The starting design is a 94-residue minibinder set against the acetoin utilization protein AcuB from Bacillota, possibly just one domain of it. Nothing here was tested in an assay, and all structures and effects on binding are a model's predictions.

Target sequence: MKVKHIMRSRVIAVKPQEEVSTALKIMNENRINGTPVVDDNNKLLGIVVKADIYRFLIAPGHYESCPVDWVMTKDVVTAHPEEDLITAARRLREKMSLHFLW

Starting binder: HLSLSEEELERAGQALHLIITTVKVIIGQEEDDPEKYDRNIMEVYRAFFEDAMEEGRRELAGLILRDAADFVREVGNPEVERMLRELLREYRNN

Here is the predicted structure of the unmutated complex.
């Protein structure tokens, strides 16, 4: 089976079943505040950001051992297969604006 | 004429990194041609740069170009190097 994507530059991502603690460790080690969440085939499932993790951990019953899947933002995945790349990128930027200055 | 604080620039840089990384994942799912992959990512940088310049957010535009330059150095593709030089020229002239 051939890999359908090309790794031409460094991409740091996490899996949905990984613990929140692992995601935080990866983010701290790489000095980043968020990552894409991908499945075993590198398909985009969502994003996870530190701010959302910290907010998640405030609630009772929410622990660092909980999976990333419970915290990630899923509505950044494109639902429009015919949508051009630039439109998709701008929509992603809009979705993230509440957490950042965009 | 808008100016960003150091904290605002740091947050914008983090957001840009996440957006570009996510775009790389999306493009990597569909694109087999390494040159088209690089061009598509650079087109996203160009669109964000042009948006920032049009909105008068010059400091943000500069941050976008800095991130794009890191990408261009990483891939070493002459086409995206040319695209970057065009954006740098626009930035300096406006």
């Amino acid at each position: 089976m051939k890999v359908k994507h090309i790794m031409r530059s460094r991409v740091i991502a996490v899996k949905p079943q990984e613990e929140v603690s692992t995601a935080l460790k990866i983010m701290n080690e790489n000095r980043i505040n968020g990552t894409p969440v991908v499945d075993d085939n590198n398909k985009l499932l969502g994003i996870v950001v530190k701010a959302d993790i910290y907010r998640f951990l405030i609630a009772p019953g929410h622990y660092e051992s909980c999976p990333v899947d419970w915290v990630m933002t899923k509505d950044v995945v494109t639902a429009h297969p015919e949508e051009d790349l630039i439109t998709a990128a701008r929509r992603l930027r809009e979705k993230m604006s509440l957490h950042f200055l965009w | 004429h808008l100016s960003l604080s150091e904290e605002e620039l740091e947050r914008a840089g983090q957001a840009l990194h996440l957006i570009i990384t996510t775009v790389k994942v999306i493009i990597g799912q569909e694109e087999d041609d390494p040159e088209k992959y690089d061009r598509n990512i650079m087109e996203v940088y160009r669109a964000f740069f042009e948006d920032a310049m049009e909105e008068g957010r010059r400091e943000l535009a500069g941050l976008i170009l800095r991130d794009a330059a890191d990408f261009v150095r990483e891939v070493g593709n002459p086409e995206v190097e040319r695209m970057l030089r065009e954006l740098l020229r626009e930035y300096r002239n406006n």

The binder's first helix lies across the target, with L18, T22 and V25 in a largely hydrophobic patch that includes target P36, L44, I47, L92 and M96. Its second helix sets V44, A47 and F48 against the target helix running from L85 to R93, and its third reaches target S9 and W102. Each round makes swaps in the binder's parent sequence, the best design so far, and is judged against it.

Problem 1. Binder L60 rests against target W102, and F71 grazes target S9, both from the third helix. What does L60Y/F71M do?

Solution. Predicted affinity is higher, and the variant becomes the parent sequence. Neither new residue keeps a steady hold on the target, although binder V23 now meets target A89. The swaps may help the helices settle, but the contacts do not explain the gain.

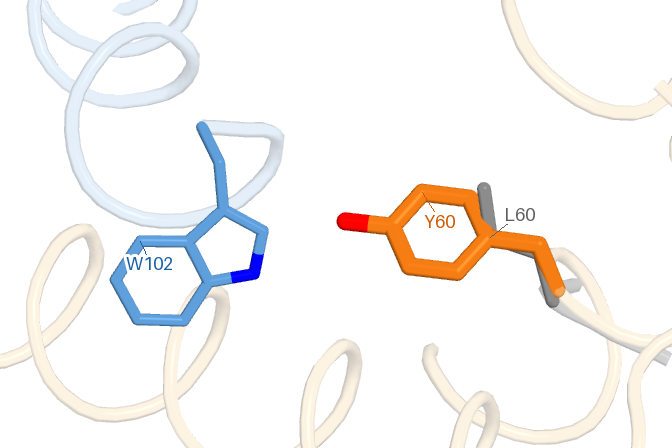
L60Y near target W102, with the old side chain gray, the new one orange and target residues blue. Only one of the repeated predictions is pictured each time, with dashes for its possible hydrogen bonds; the description keeps to bonds found in a majority of the models.

Problem 2. In the second helix, Y37 brushes target V11 and A47 sits against target I86. How does Y37H/A47T fare?

Solution. It comes out behind in the prediction. H37 has no lasting contact, T47 stays on target I86, and binder F48 loses target R90. A branched threonine may disturb the neighbouring phenylalanine, though the histidine could also contribute.

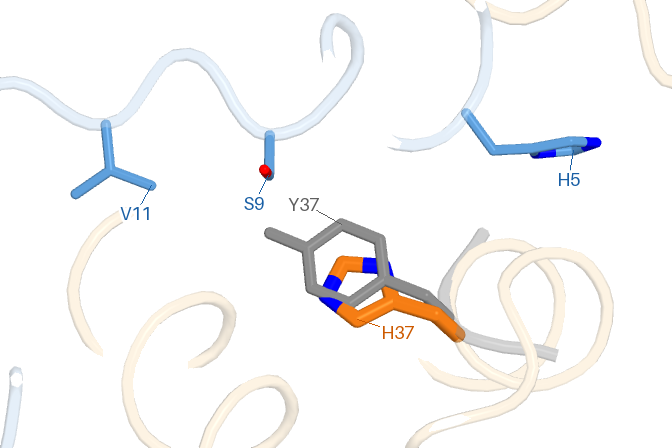
Y37H with target H5, S9 and V11.

Problem 3. I19, in the first helix, lies against target R93 and M96, while N40, in the second, meets target L85. What follows from I19Q/N40Y?

Solution. The variant is a poorer predicted binder. Each new residue keeps its predecessor's partners, so the contacts leave the cause open. A long polar glutamine may be costly to bury beside methionine, or tyrosine may be too bulky by the leucine.

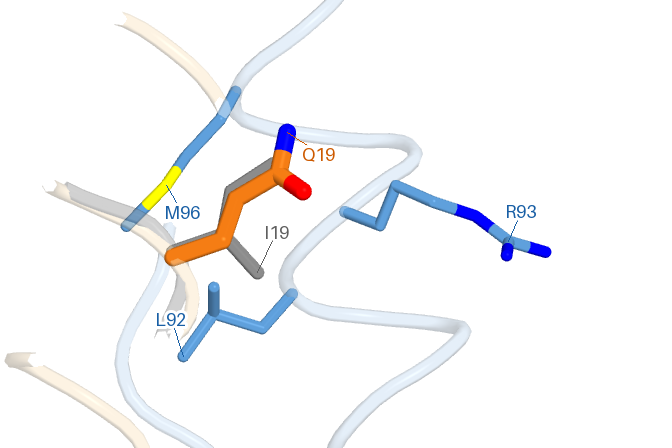
I19Q with target L92, R93 and M96.

Problem 4. Binder V44 covers target L85 and A89, and F48 covers target A89, R90 and R93. What happens with V44S/F48P?

Solution. Predicted affinity is far lower, and the model cannot place the binder with any confidence. Serine gives up hydrophobic surface, while proline removes the aromatic ring and tends to break helices. Together they probably undo the second helix's grip.

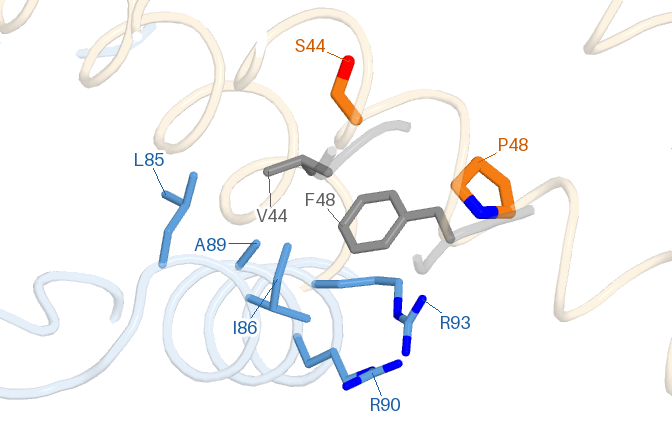
V44S/F48P laid onto the earlier design's pose, with target L85, I86, A89, R90 and R93.

Problem 5. I27, late in the first helix, touches target L85, and D32, in the following loop, has no regular partner. Does I27F/D32K change the prediction?

Solution. The variant comes out about level, so the parent sequence stays. F27 keeps target L85, and K32 skims target R8. Binder Q29 gains a hydrogen bond to the backbone of target N41, while V44 loses target L85, perhaps an even trade.

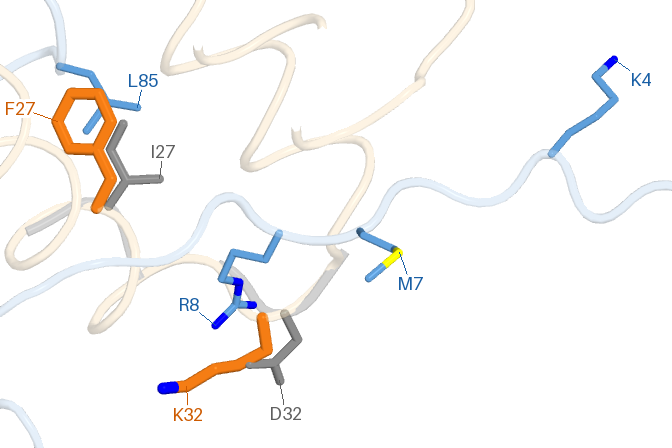
I27F/D32K with target K4, M7, R8 and L85.

Problem 6. In the first helix, I19 contacts target R93 and M96, and T21 sits on target P36. What is the effect of I19T/T21S?

Solution. This is a better predicted binder and becomes the parent sequence, retaining Y60 and M71. T19 lies against target L92 and R93, and S21 stays on target P36. Binder K24 gains hydrogen bonds to target S9 and the R10 backbone, and Y37 bonds to the target S9 backbone. Smaller side chains may let the binder settle closer to this loop, though neither swap is tested alone.

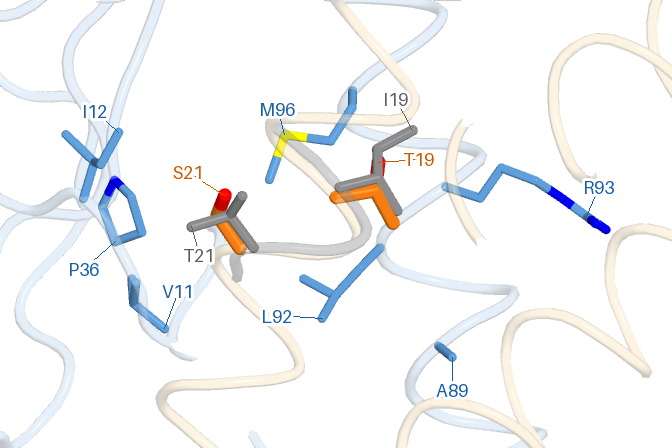
I19T/T21S with target V11, I12, P36, A89, L92, R93 and M96.

Problem 7. Binder I27 leans on target L85, and E43, in the second helix, only just reaches target I86. Where does I27E/E43P land?

Solution. Predicted affinity is about the same, and the swaps are dropped. Both positions keep their partners. Binder V23 gains target L85 and D38 bonds to target S9, but H17 leaves target I32, and the K24 and Y37 bonds to the target loop's backbone disappear. Position 27 seems permissive, accepting a ring or a charge.

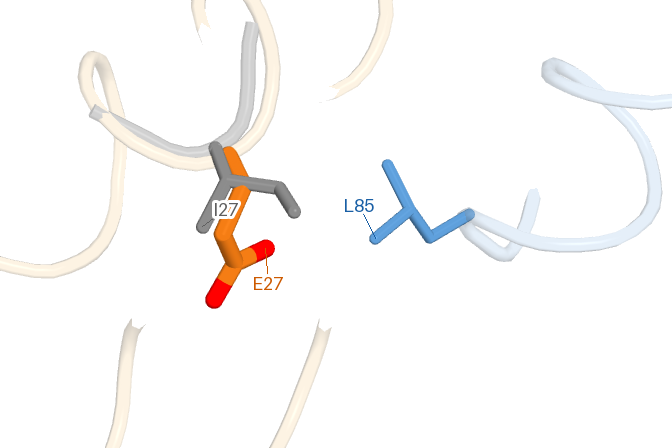
I27E beside target L85.

Problem 8. The binder's loop residue E31 grazes target R8, and E35, early in the second helix, touches target I6. What comes of E31Y/E35V?

Solution. The prediction is essentially unchanged, as is the parent sequence. Y31 makes a backbone hydrogen bond to target R8 and V35 keeps target I6, while binder Q29 loses its bond to the target L44 backbone. Neither glutamate appears essential.

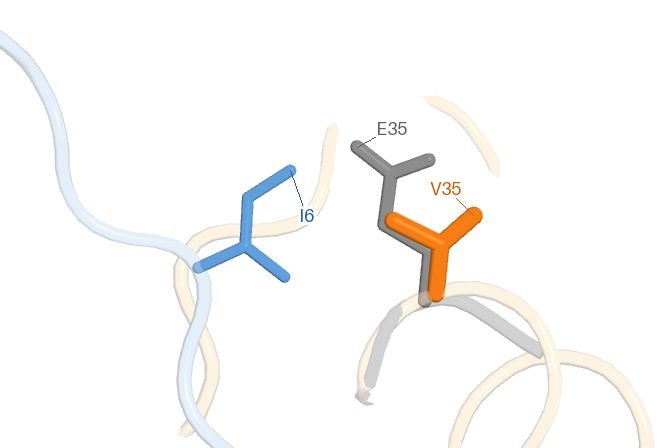
E35V beside target I6.

Problem 9. Binder S21 rests on target P36, and M71 on target S9. How does restoring the starting residues with S21T/M71F turn out?

Solution. The variant comes out behind in the prediction. Both residues keep their partners, but binder K24, Y37 and Q29 lose hydrogen bonds to the backbone of target R10, S9 and L44, respectively. Threonine's extra methyl or the rigid phenyl ring may push the binder off its closest fit.

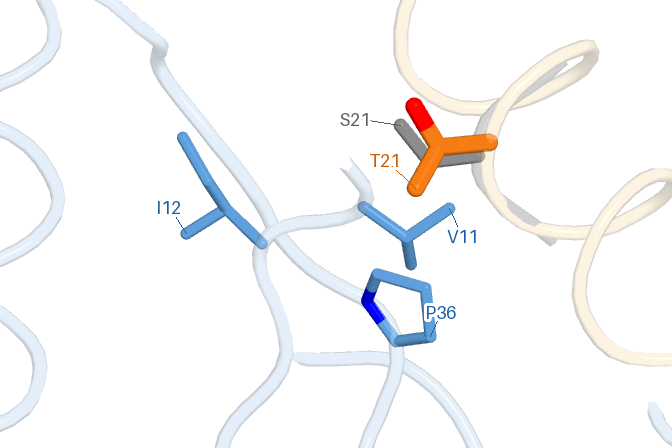
S21T with target V11, I12 and P36.

Problem 10. At opposite ends of the second helix, E35 touches target I6 and D51 forms salt bridges with target R90 and R93. What does E35D/D51N do?

Solution. Predicted affinity is lower. The shorter D35 falls away from the target, and N51 keeps only a hydrogen bond to target R93. Losing the negative charge beside these arginines is the likelier cause, since an amide cannot form a salt bridge.

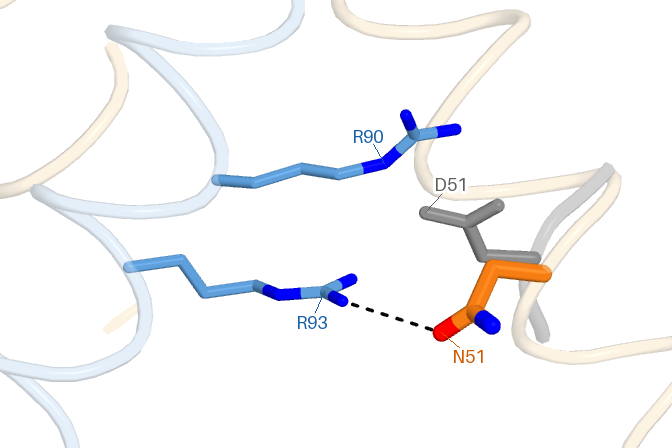
D51N with target R90 and R93.

Problem 11. Binder E35 meets target I6, and A47 meets target I86. How do the aromatic swaps E35Y/A47F perform?

Solution. They give a poorer predicted binder. Y35 merely brushes target R8. F47 spreads over target I86 and R90, while binder F48 loses its contact with that arginine and D51 loses its salt bridge to it. The new ring probably displaces more useful interactions, echoing what accompanied threonine at 47.

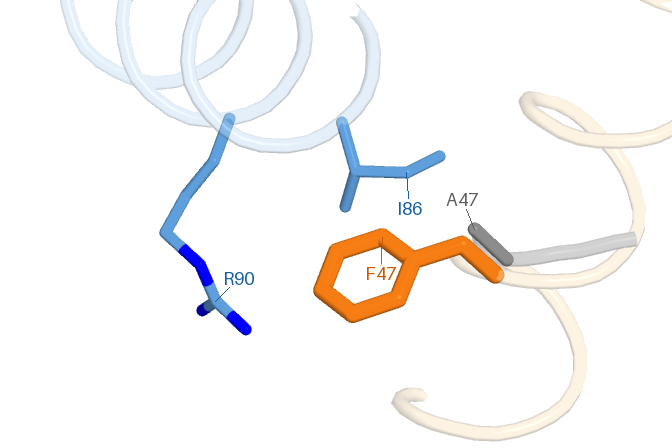
A47F with target I86 and R90.

Problem 12. Binder S21 sits against target P36, and Y60 has a glancing contact with target R93. What is predicted for S21V/Y60Q?

Solution. The variant comes out far behind in the prediction. V21 and Q60 keep those contacts, yet binder Y37 leaves target S9 and K24 loses its bond to the target R10 backbone. Valine branches like threonine and lacks a hydroxyl, so it may suit this spot poorly. Removing the tyrosine could also weaken the binder's own packing.

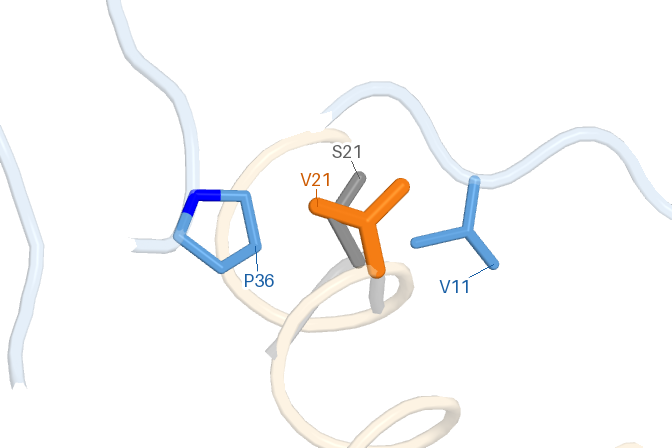
S21V with target V11 and P36.

Problem 13. Q29, ending the first helix, touches target K43 and bonds to the target L44 backbone, while E35 touches target I6. What about Q29E/E35D?

Solution. Predicted affinity holds roughly steady, and the parent sequence is kept. E29 preserves the glutamine's contacts. D35 again lets go, and binder Y37, D38 and M71 shed contacts with target R8 or S9. Aspartate at 35 seems tolerable, which strengthens the suspicion that D51N caused the loss in round 10.

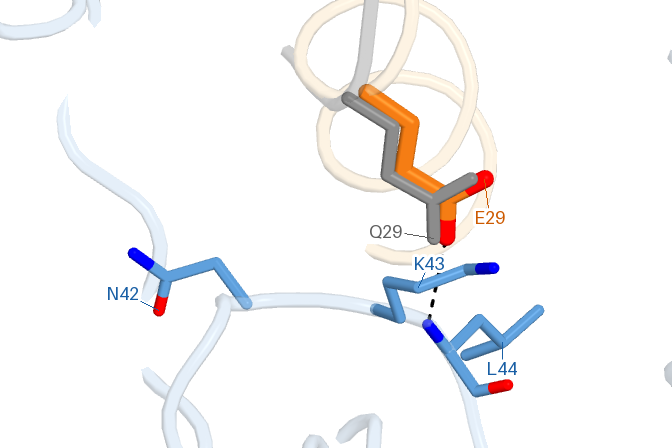
Q29E with target N42, K43 and L44.

Problem 14. In the first helix, A15 nestles against target M96 and F100, and V23 against target A89. What results from A15Y/V23F?

Solution. This is a much poorer predicted binder. Y15 touches target F100 and W102 but not M96, and F23 reaches target L85, A88, A89 and L92. Meanwhile binder K24 and Y37 lose their bonds to the target loop's backbone. Despite their wider reach, the rings may wedge the helix out of position.

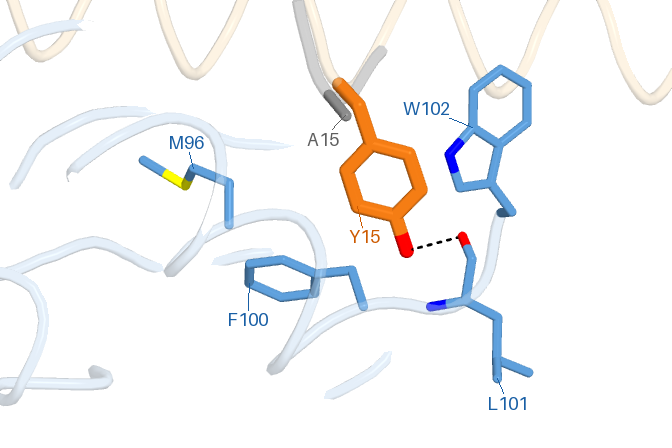
A15Y with target M96, F100, L101 and W102.

Problem 15. Binder F48 lies across target A89, R90 and R93, and M71 touches target S9. How does F48M/M71I compare?

Solution. Predicted affinity is much lower. M48 retains only target R93. I71 shifts to target M7, which binder Y37 and D38 also meet, and D32 forms a salt bridge with target R8, but the K24 and Y37 hydrogen bonds to that loop vanish. Methionine probably cannot replace a flat ring against the arginine side chains, although I71 may share the blame.

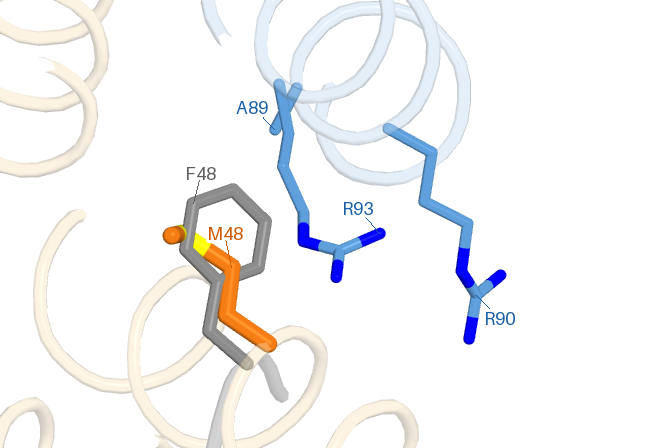
F48M with target A89, R90 and R93.

Problem 16. Q14, in the first helix, bonds to the backbone of target R31 and N33 and touches target I32, N33 and F100. Binder E31 skims target R8. What does Q14R/E31V bring?

Solution. The variant comes out behind in the prediction. R14 merely touches target N33, V31 has no stable partner, and the K24 and Y37 backbone bonds are lost again. Glutamine's amide can both donate and accept hydrogen bonds, and probably fits here better than a longer, charged arginine.

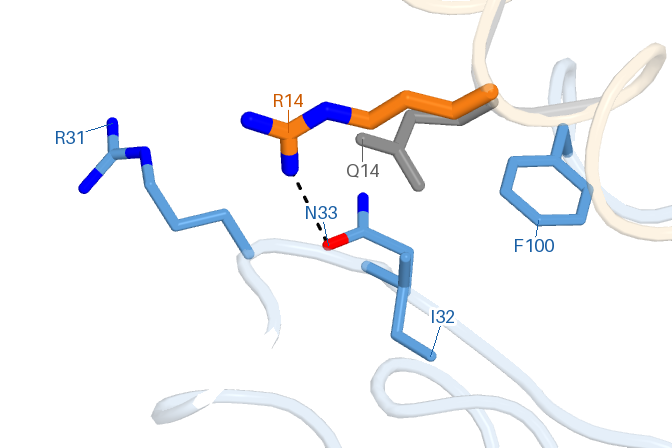
Q14R with target R31, I32, N33 and F100.

Problem 17. Binder Y37 lies against target R8 and S9 and bonds to the S9 backbone, while G76, in a loop, grazes target H5 and I6. What is the outcome of Y37A/G76L?

Solution. The variant is about as good a predicted binder, and the parent sequence stands. A37 just brushes target M7, L76 finds no steady partner, and binder K24, D38 and M71 lose contacts with the target loop. The contacts do not explain this tolerance, which cautions against attributing earlier outcomes to the loop bonds alone.

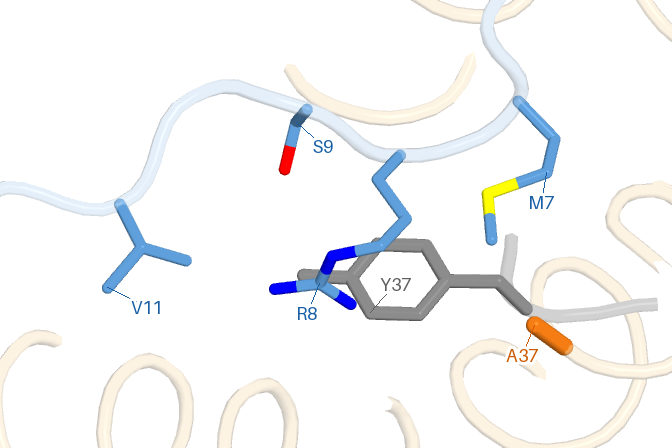
Y37A with target M7, R8, S9 and V11.

The best design overall comes from round 6, carries I19T/T21S/L60Y/F71M, and is a far better predicted binder than the start, with a confidently modelled interface.

Final binder: HLSLSEEELERAGQALHLTISTVKVIIGQEEDDPEKYDRNIMEVYRAFFEDAMEEGRREYAGLILRDAADMVREVGNPEVERMLRELLREYRNN

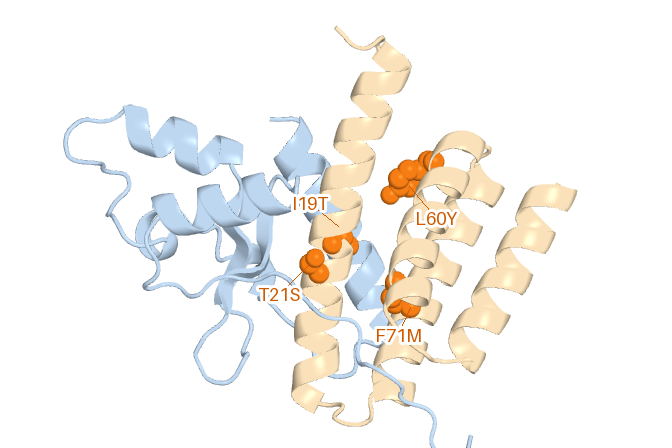
The final complex, with the target pale blue, the binder pale orange and side chains that differ from the start as orange spheres.

Because swaps came in pairs, single-position preferences remain inferences. The predictions favor a close-fitting first helix, with L18, T22 and V25 retained in the target's hydrophobic patch, compact residues at 15, 19 and 23, serine at 21 over target P36, and glutamine at 14 for the backbone of target R31 and N33. On the second helix, they favor hydrophobic V44, small A47, aromatic F48 and acidic D51 against target L85 through R93. Y60 and M71 are favored together, for less evident reasons, while binder positions 27, 29, 31 and 35 allow some variety.

The changes to avoid, by these predictions, are bulky rings at 15, 23 or 47, branching at 21, arginine at 14, and loss of the ring at 48 or the charge facing target R90 and R93.